The binder covers a largely helical surface near the C-terminus of a family 25 glycosyl transferase from Rhodobacterales. Aromatic and aliphatic side chains lie exposed there, among lysines and arginines. Every structure and binding outcome here is a computer prediction, not a measurement.

The target sequence: MMSGKIPVYYINLDSSEDRRGSIEAGLRKAGVTNATRVSAFDGRGVDLTQTTDCDLRAAHRFLGRPLRGAEYGCYRSHLDCIERFLATDSPYGIVLEDDAAIDDDFLQVIAASIDIMEKTKRHWDLIHLGAGRLKIYSRLEPLGGGHDLVKAHYFPMMTTALLWSRQGAQNILDHHRTITMPVDTQFREIMVKRDLGFAIWPAITRQIGMSSDIDGDGATRKAHGRSWYYGFAKQERLWRNKIIAFYHKLTLRR

The starting binder, a 65-residue minibinder: QSSSEFILTDEQMEELFDIFADAMEEEGDFDDGGGSSEDSEEARMAMFEAYFDEAMELLNELANQ

A model of the two together, with the target as the first chain:
């Protein structure tokens, strides 16, 4: 059984002690002994106009609304995990958010997916471990325990639990350090284009539904700052990415 | 090769229709206000008909890259 050789990082705000306890207990129960806490960047108080790593004009053009401080912070935190992973000599790295509920067979299913990828010599960037729904995907191989390895042509949202290859992580640092969108949107854009995104399906983690979105009340998140073209920009993103994913599914080579 | 044109099976055409239905559902998040279910079905077909040629052009572009 593959064990704690793959580095595991979990993102946790310093002020979120209950969530820290929860994720650490879940990791221990799953047999993970090598987890590293990464202090989450708290973006809520950041004046994004004063940053040097965010292109707010590009973000507004792409989203049809302003980028939010919490979105900036989450992106920064994932970059921190990726940098830490790439500073090791491991070929793979796991990044978790502190609201992940982790299945008992977490390590076994991950090892099975890596074994398949190595045996089949597939190139891959990212395996989603916590997808709640898949839309345009191709089933590849059974993993045991009722899970399949799938190619997620339309890469799922959320960044609750991710398994990175060095190639995928390096591509992020080489091309996507400037923040122009939420991190889960960015990963979808990249994986739809590159078709190197995969998933374990059904998932081996799930997002705990308790107050994980604590950067203010929900009304503030949805009500502010939409431009007149917000609906058009969102529509173009959604249907074009789905068509690109559909093409990859139609032309899949085993 | 001179051009790569997709000829979709009936099942693939149905999947393409479903893609536009899914995109409309994601576009119609709560902040956009509600549409009626009957209008939504008519809107789905109109969306499919309006974007079908553009979708096929995109598929052909991807095939020729």

Residues numbered up to 65 are the binder's, and all higher numbers are the target's. The binder lays two helices against a stretch running from Lys234 to Arg254. Each mutant is made from the running best, initially the starting binder.

The first mutant combines glutamine 12 to tyrosine, glutamate 15 to leucine, and alanines 23 and 55 to glutamate. In helix 1, Gln12 touches the target's Leu250, Glu15 meets Phe246 and Lys249, and Ala23 meets Trp239 and Lys242. In helix 2, Ala55 faces Ile243. We'd expect binding far weaker than the running best's. No reliable complex emerges. Putting charges against hydrophobic surface may be costly, but the mutations cannot be judged separately.

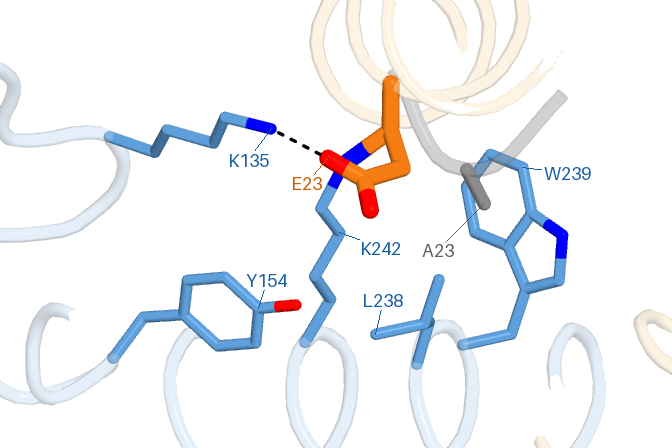
Alanine 23 to glutamate near Trp239 and Lys242, with the old side chain gray, the new one orange and target residues blue. The close-ups each come from a single predicted structure, whose polar contacts are dashed; the discussion ignores those that don't recur across predictions.

Consider leucine 62 to proline, in helix 2. Leu62 rests against Ile244 and Tyr247, with a backbone hydrogen bond to the latter. This mutation is predicted to be highly detrimental to binding, and the binder's placement becomes uncertain. Proline lacks an amide hydrogen and leucine's reach, so it probably disturbs both helix and packing.

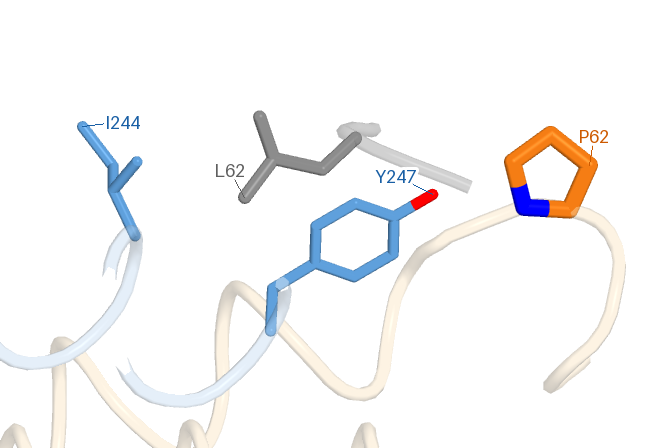
Leucine 62 to proline, overlaid on the earlier pose, beside Ile244 and Tyr247.

Next come aspartate 22 to glutamate, alanine 23 to tyrosine, aspartate 31 to tryptophan and leucine 62 to isoleucine. Asp22 grazes Lys135 and Lys242, the loop residue Asp31 grazes Arg226, and Ala23 and Leu62 sit as before. The target should find this a far looser partner, by prediction. No dependable pose results. Tyrosine may crowd alanine's small space, though that remains untested alone.

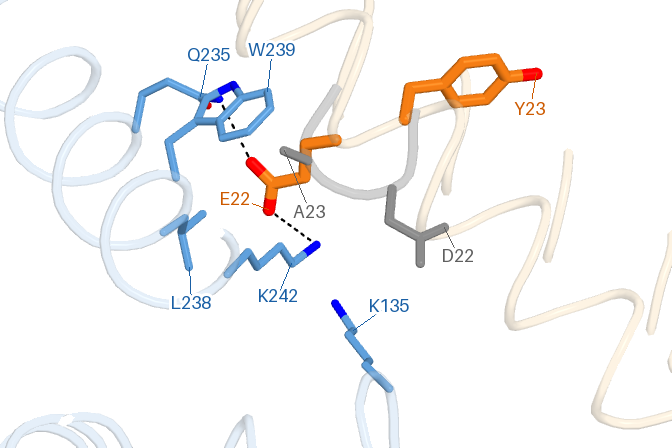
Aspartate 22 to glutamate and alanine 23 to tyrosine, with Lys135, Trp239 and Lys242.

Now take aspartate 31 to glutamine alone, at that glancing contact with Arg226. In silico, it looks like a wash. Gln31 finds no lasting partner, suggesting that the original contact contributes little.

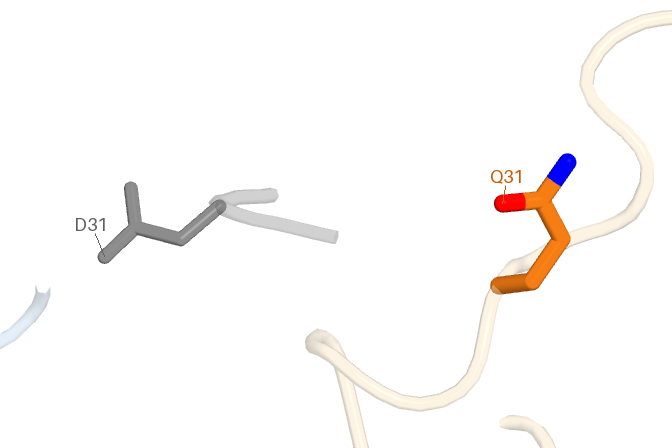
Aspartate 31 to glutamine, with the old binder overlaid on the new pose and no target residue nearby.

Glutamine 12 to glutamate changes the helix 1 residue lying against Leu250. It is predicted to strengthen binding greatly, and becomes the running best. Glu12 keeps Leu250 and forms salt bridges with Arg253 and Arg254. The binder's Phe6 and Ile7 also engage Arg254, while Glu15 trades Lys249 for Arg253. A side chain of the same shape, now negative, plausibly anchors this end of the binder to the arginines.

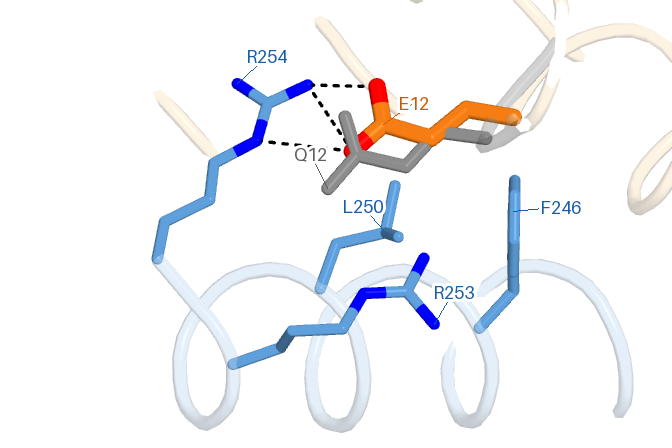
Glutamine 12 to glutamate, with Leu250, Arg253 and Arg254.

The following mutant carries alanine 23 to threonine, aspartate 31 to asparagine, alanine 43 to arginine and leucine 58 to isoleucine. Ala23 now touches Lys242, Leu58 in helix 2 touches Arg240 and Ile243, and the others make no stable contact. We'd expect stronger binding than the running best's, so all four carry forward. Thr23 hydrogen-bonds to Lys242, Ile58 keeps leucine's partners, and Asn31 and Arg43 remain unengaged. Elsewhere, Leu16 and Ile19 reach Trp239, Glu15 regains Lys249, and Glu12 loses Arg253. The new hydrogen bond may help, but no mutation is isolated.

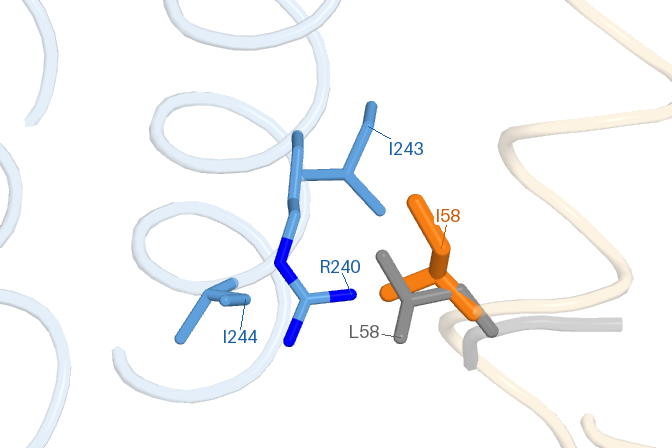
Leucine 58 to isoleucine, with Arg240, Ile243 and Ile244.

Glycine 33 to isoleucine alters a loop position with no regular target contact. It is predicted to be neutral for binding. Ile33 also stays clear, leaving its hydrophobic bulk nothing on the target to cover.

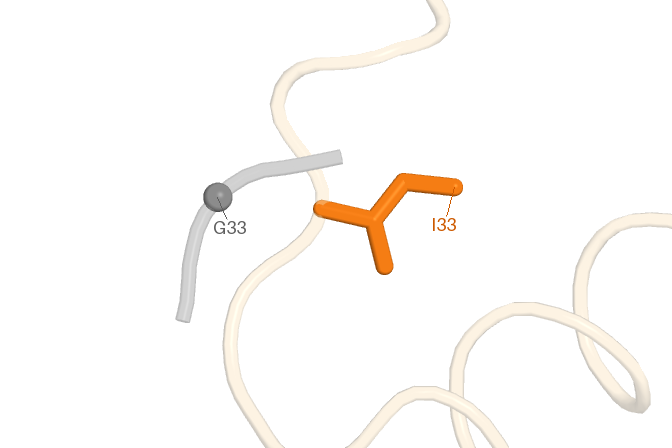
Glycine 33 to isoleucine, with the old binder overlaid on the new pose and no target residue nearby.

Serine 40 to asparagine falls in helix 2, likewise off the interface. The prediction is that the target will find an essentially unchanged partner. Asn40 gains no contact, which probably explains the indifference.

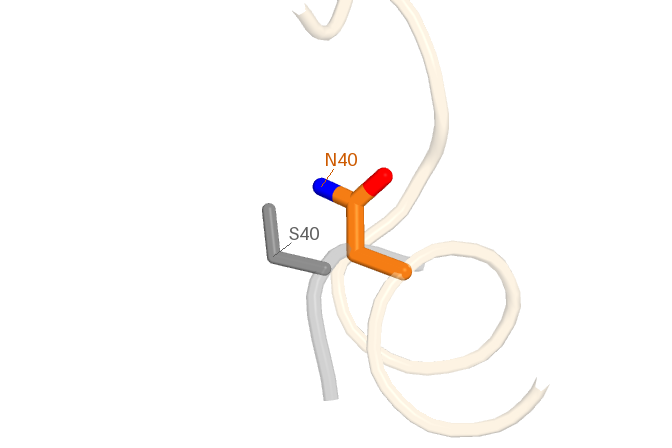
Serine 40 to asparagine, with no target residue close enough to draw.

Now try methionine 47 to isoleucine. This helix 2 residue touches Gln235 in the starting binder but has no consistent contact in the running best. Computed binding comes out about even. Ile47 is no more engaged, so the position seems peripheral.

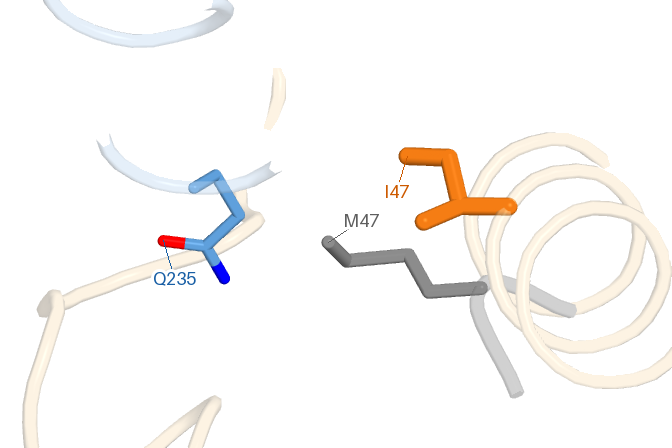
Methionine 47 to isoleucine, near Gln235.

Another mutant joins isoleucine 7 to valine, glutamate 12 to threonine, glutamate 15 to alanine and leucine 59 to serine. Ile7 makes a backbone hydrogen bond with Arg254, the glutamates pair with Arg254, Lys249 and Arg253, and Leu59 meets Ile243 and Tyr247. The set is predicted to weaken binding sharply. The complex cannot be placed confidently, plausibly because salt bridges and hydrophobic packing are removed together.

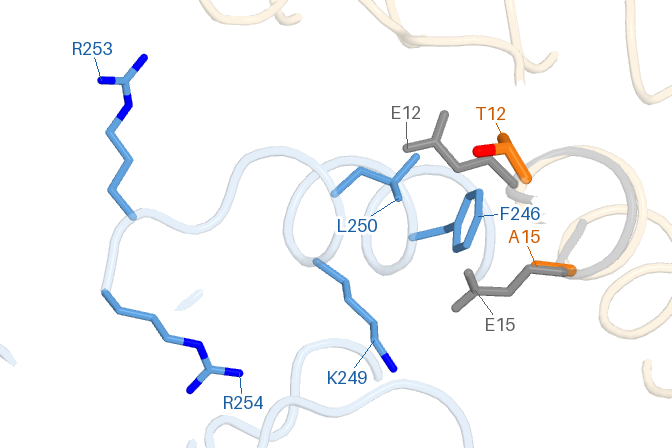
Glutamate 15 to alanine and glutamate 12 to threonine, with Lys249, Arg253 and Arg254.

Tyrosine 51 to tryptophan replaces a helix 2 ring that lies against Gln235 and Trp239 and hydrogen-bonds with both. We'd expect binding on par with the running best's. Trp51 keeps the packing and the backbone hydrogen bond with Trp239 but loses the bond to Gln235. Aromatic coverage may matter more than that polar contact.

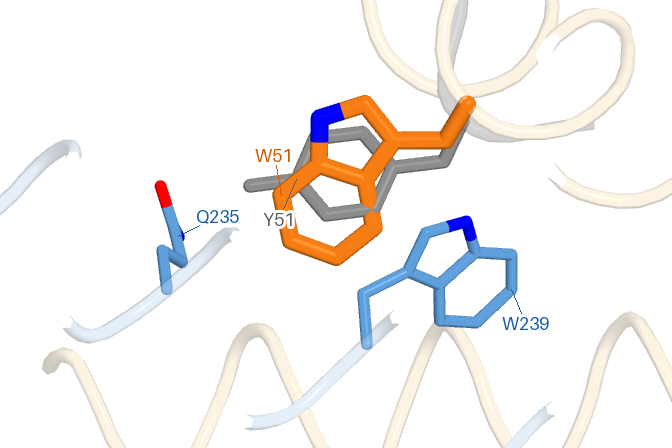
Tyrosine 51 to tryptophan, with Gln235 and Trp239.

Glutamate 12 to leucine revisits the residue touching Leu250 and paired with Arg254. It is predicted to be strongly detrimental to binding. Leu12 shifts to Phe246, Phe6 and Ile7 release Arg254, and Glu15 loses Lys249. With glutamine also inferior here, the negative charge appears to be what secures this end.

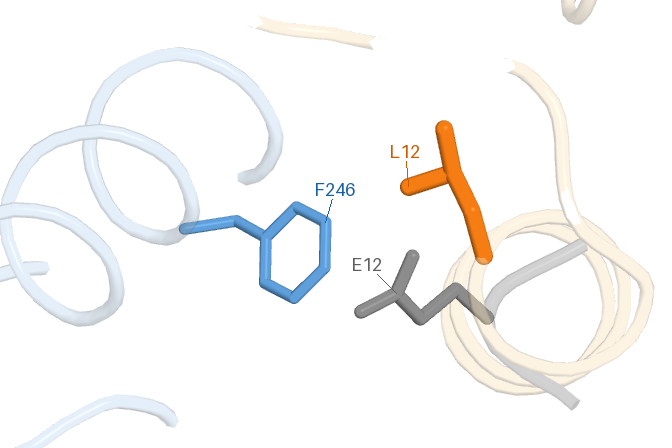
Glutamate 12 to leucine beside Phe246, with the old binder overlaid on the new pose.

Leucine 16 to valine shortens a helix 1 side chain touching Trp239 and Phe246. The target is expected to find this an equally tight partner. Val16 retains both rings, so a smaller hydrophobic residue apparently suffices. Meanwhile Glu12 regains Arg253 and Glu15 loses Lys249.

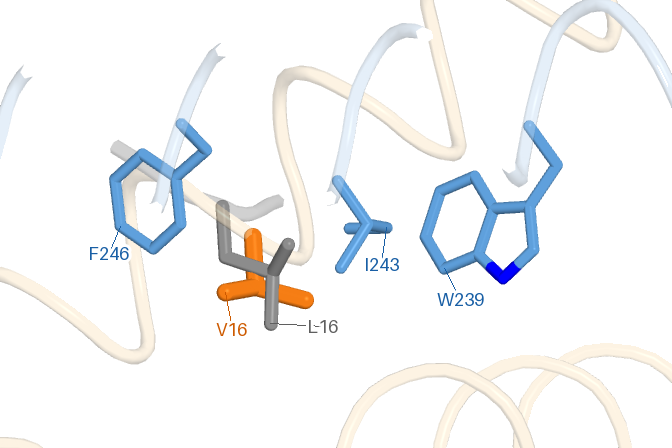
Leucine 16 to valine, with Trp239, Ile243 and Phe246.

Take isoleucine 7 to leucine, glutamate 15 to aspartate, leucine 16 to lysine and leucine 62 to proline together. The original residues hold, respectively, Arg254, the Lys249 and Arg253 pair, Trp239 and Phe246, and Ile244 and Tyr247. In silico, this looks like a major downgrade, with no trustworthy pose. Pro62 alone has a similar effect on an earlier design, so little can be concluded about the rest.

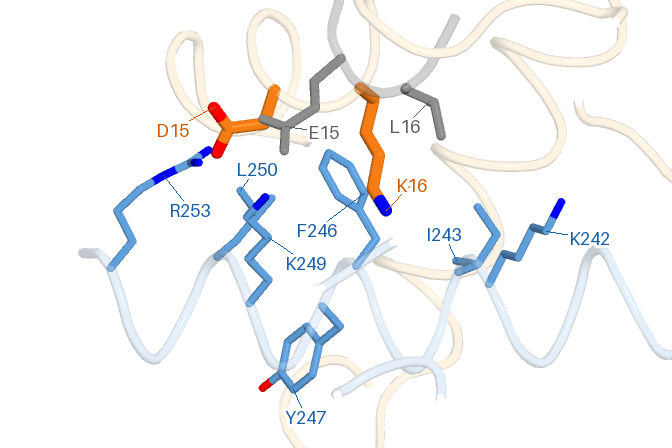
Glutamate 15 to aspartate and leucine 16 to lysine, overlaid on the earlier pose, with Phe246, Lys249 and Arg253.

Glutamate 15 to aspartate returns with glutamate 26 to phenylalanine, tyrosine 51 to phenylalanine and leucine 62 to histidine. Glu26, in helix 1, pairs with Lys135 and Lys242, and the others sit as described. The combination is predicted to weaken binding greatly. Asp15 loses Lys249, Phe26 exchanges its salt bridges for contact with Leu238, Phe51 loses its hydrogen bonds, and His62 loses Ile244. Several binder residues also leave Trp239. These losses probably accumulate.

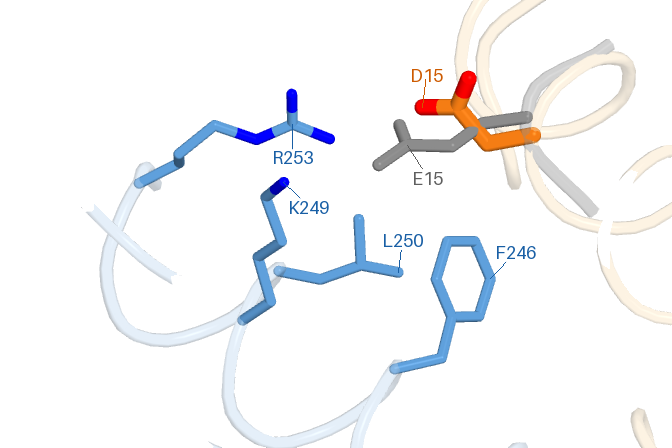
Glutamate 15 to aspartate, with Phe246, Lys249 and Arg253.

Next are phenylalanine 6 to tyrosine, leucine 8 to isoleucine, leucine 59 to methionine and leucine 62 to asparagine. In the N-terminal loop, Phe6 touches Tyr247, Leu250 and Arg254, while Leu8 only brushes the target. Leu59 and Leu62 share Tyr247. We'd expect weaker binding than the running best's. Tyr6 adds a hydrogen bond to Arg254, Ile8 stays marginal and Met59 adds Phe246, but Asn62 loses Ile244 and the backbone hydrogen bond. The losses at position 62 may outweigh the gains.

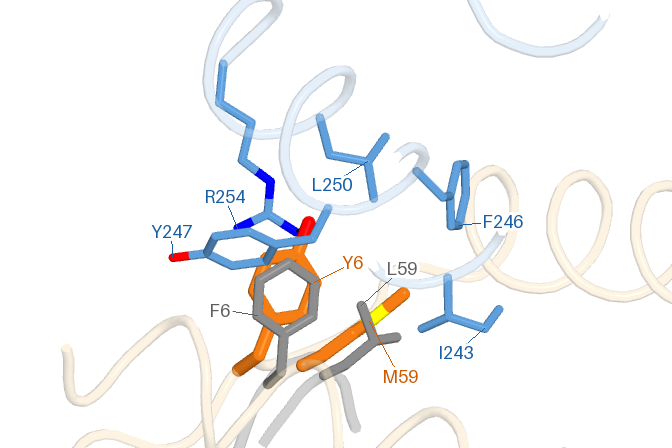
Phenylalanine 6 to tyrosine and leucine 59 to methionine, with Phe246, Tyr247 and Arg254.

Glutamate 27 to aspartate shortens a helix 1 residue resting on Lys234 and Gln235. It is predicted to be neutral for binding. Asp27 merely skims Gln235, suggesting that this edge contact is dispensable.

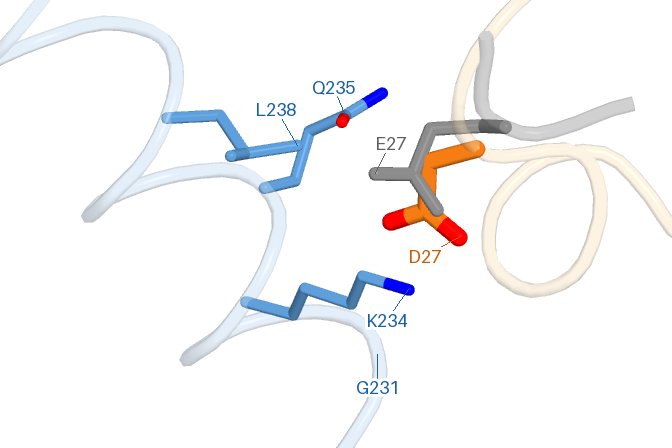
Glutamate 27 to aspartate, with Lys234 and Gln235.

Consider glutamate 15 to leucine, isoleucine 19 to methionine, glutamate 54 to tyrosine and leucine 59 to tyrosine. Glu15 and Leu59 sit as before, Ile19 nestles among Ile136, Trp239, Lys242 and Phe246, and Glu54 touches Trp239 near the like-charged Glu236. The target is predicted to find this a much looser partner. Leu15 forfeits the salt bridges, and positions 16, 19 and 54 all leave Trp239. Removing the repulsion and adding a hydrogen bond from Tyr59 to the Ile243 backbone apparently cannot compensate.

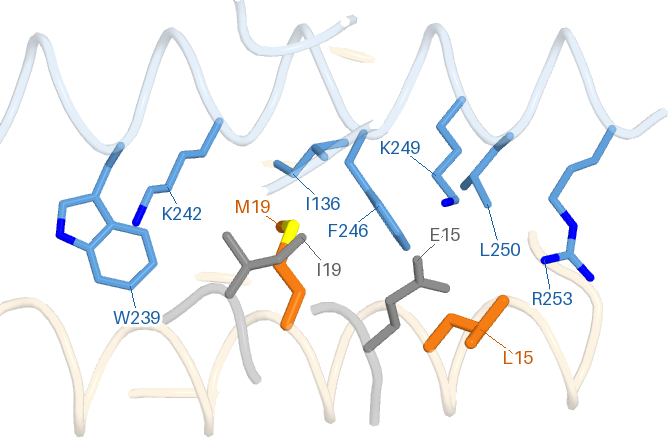
Isoleucine 19 to methionine and glutamate 15 to leucine, with Trp239, Phe246 and Lys249.

The best design overall carries Glu12, Thr23, Asn31, Arg43 and Ile58. Its interface is confidently modelled, and it is predicted to bind far better than the starting binder.

Its sequence: QSSSEFILTDEEMEELFDIFADTMEEEGDFNDGGGSSEDSEERRMAMFEAYFDEAMEILNELANQ

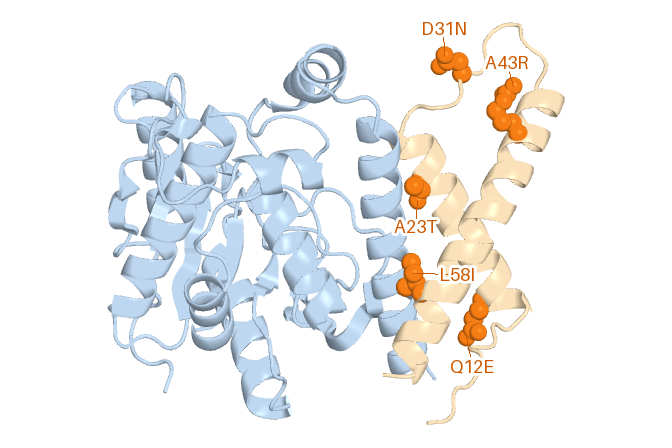
The final complex, with the target pale blue, the binder pale orange and side chains that differ from the start as orange spheres.

Against this target, the predictions favor a hydrophobic center with acidic flanks. The clearest preference is glutamate at binder position 12, facing Arg253 and Arg254. With less direct evidence, they favor acids at 15, 22 and 26 to meet nearby lysines and arginine, and threonine at 23 beside Lys242. The center wants nonpolar side chains at 16, 19, 20, 55, 58 and 59, an aromatic at 51 against Trp239, and Phe6 and Leu62 against Tyr247. Positions 27, 31, 33, 40 and 47 tolerate the changes tried. The predictions argue against leucine at 12 and proline at 62 and, more tentatively, against stripping acids from helix 1 or putting charged or polar groups into the hydrophobic center.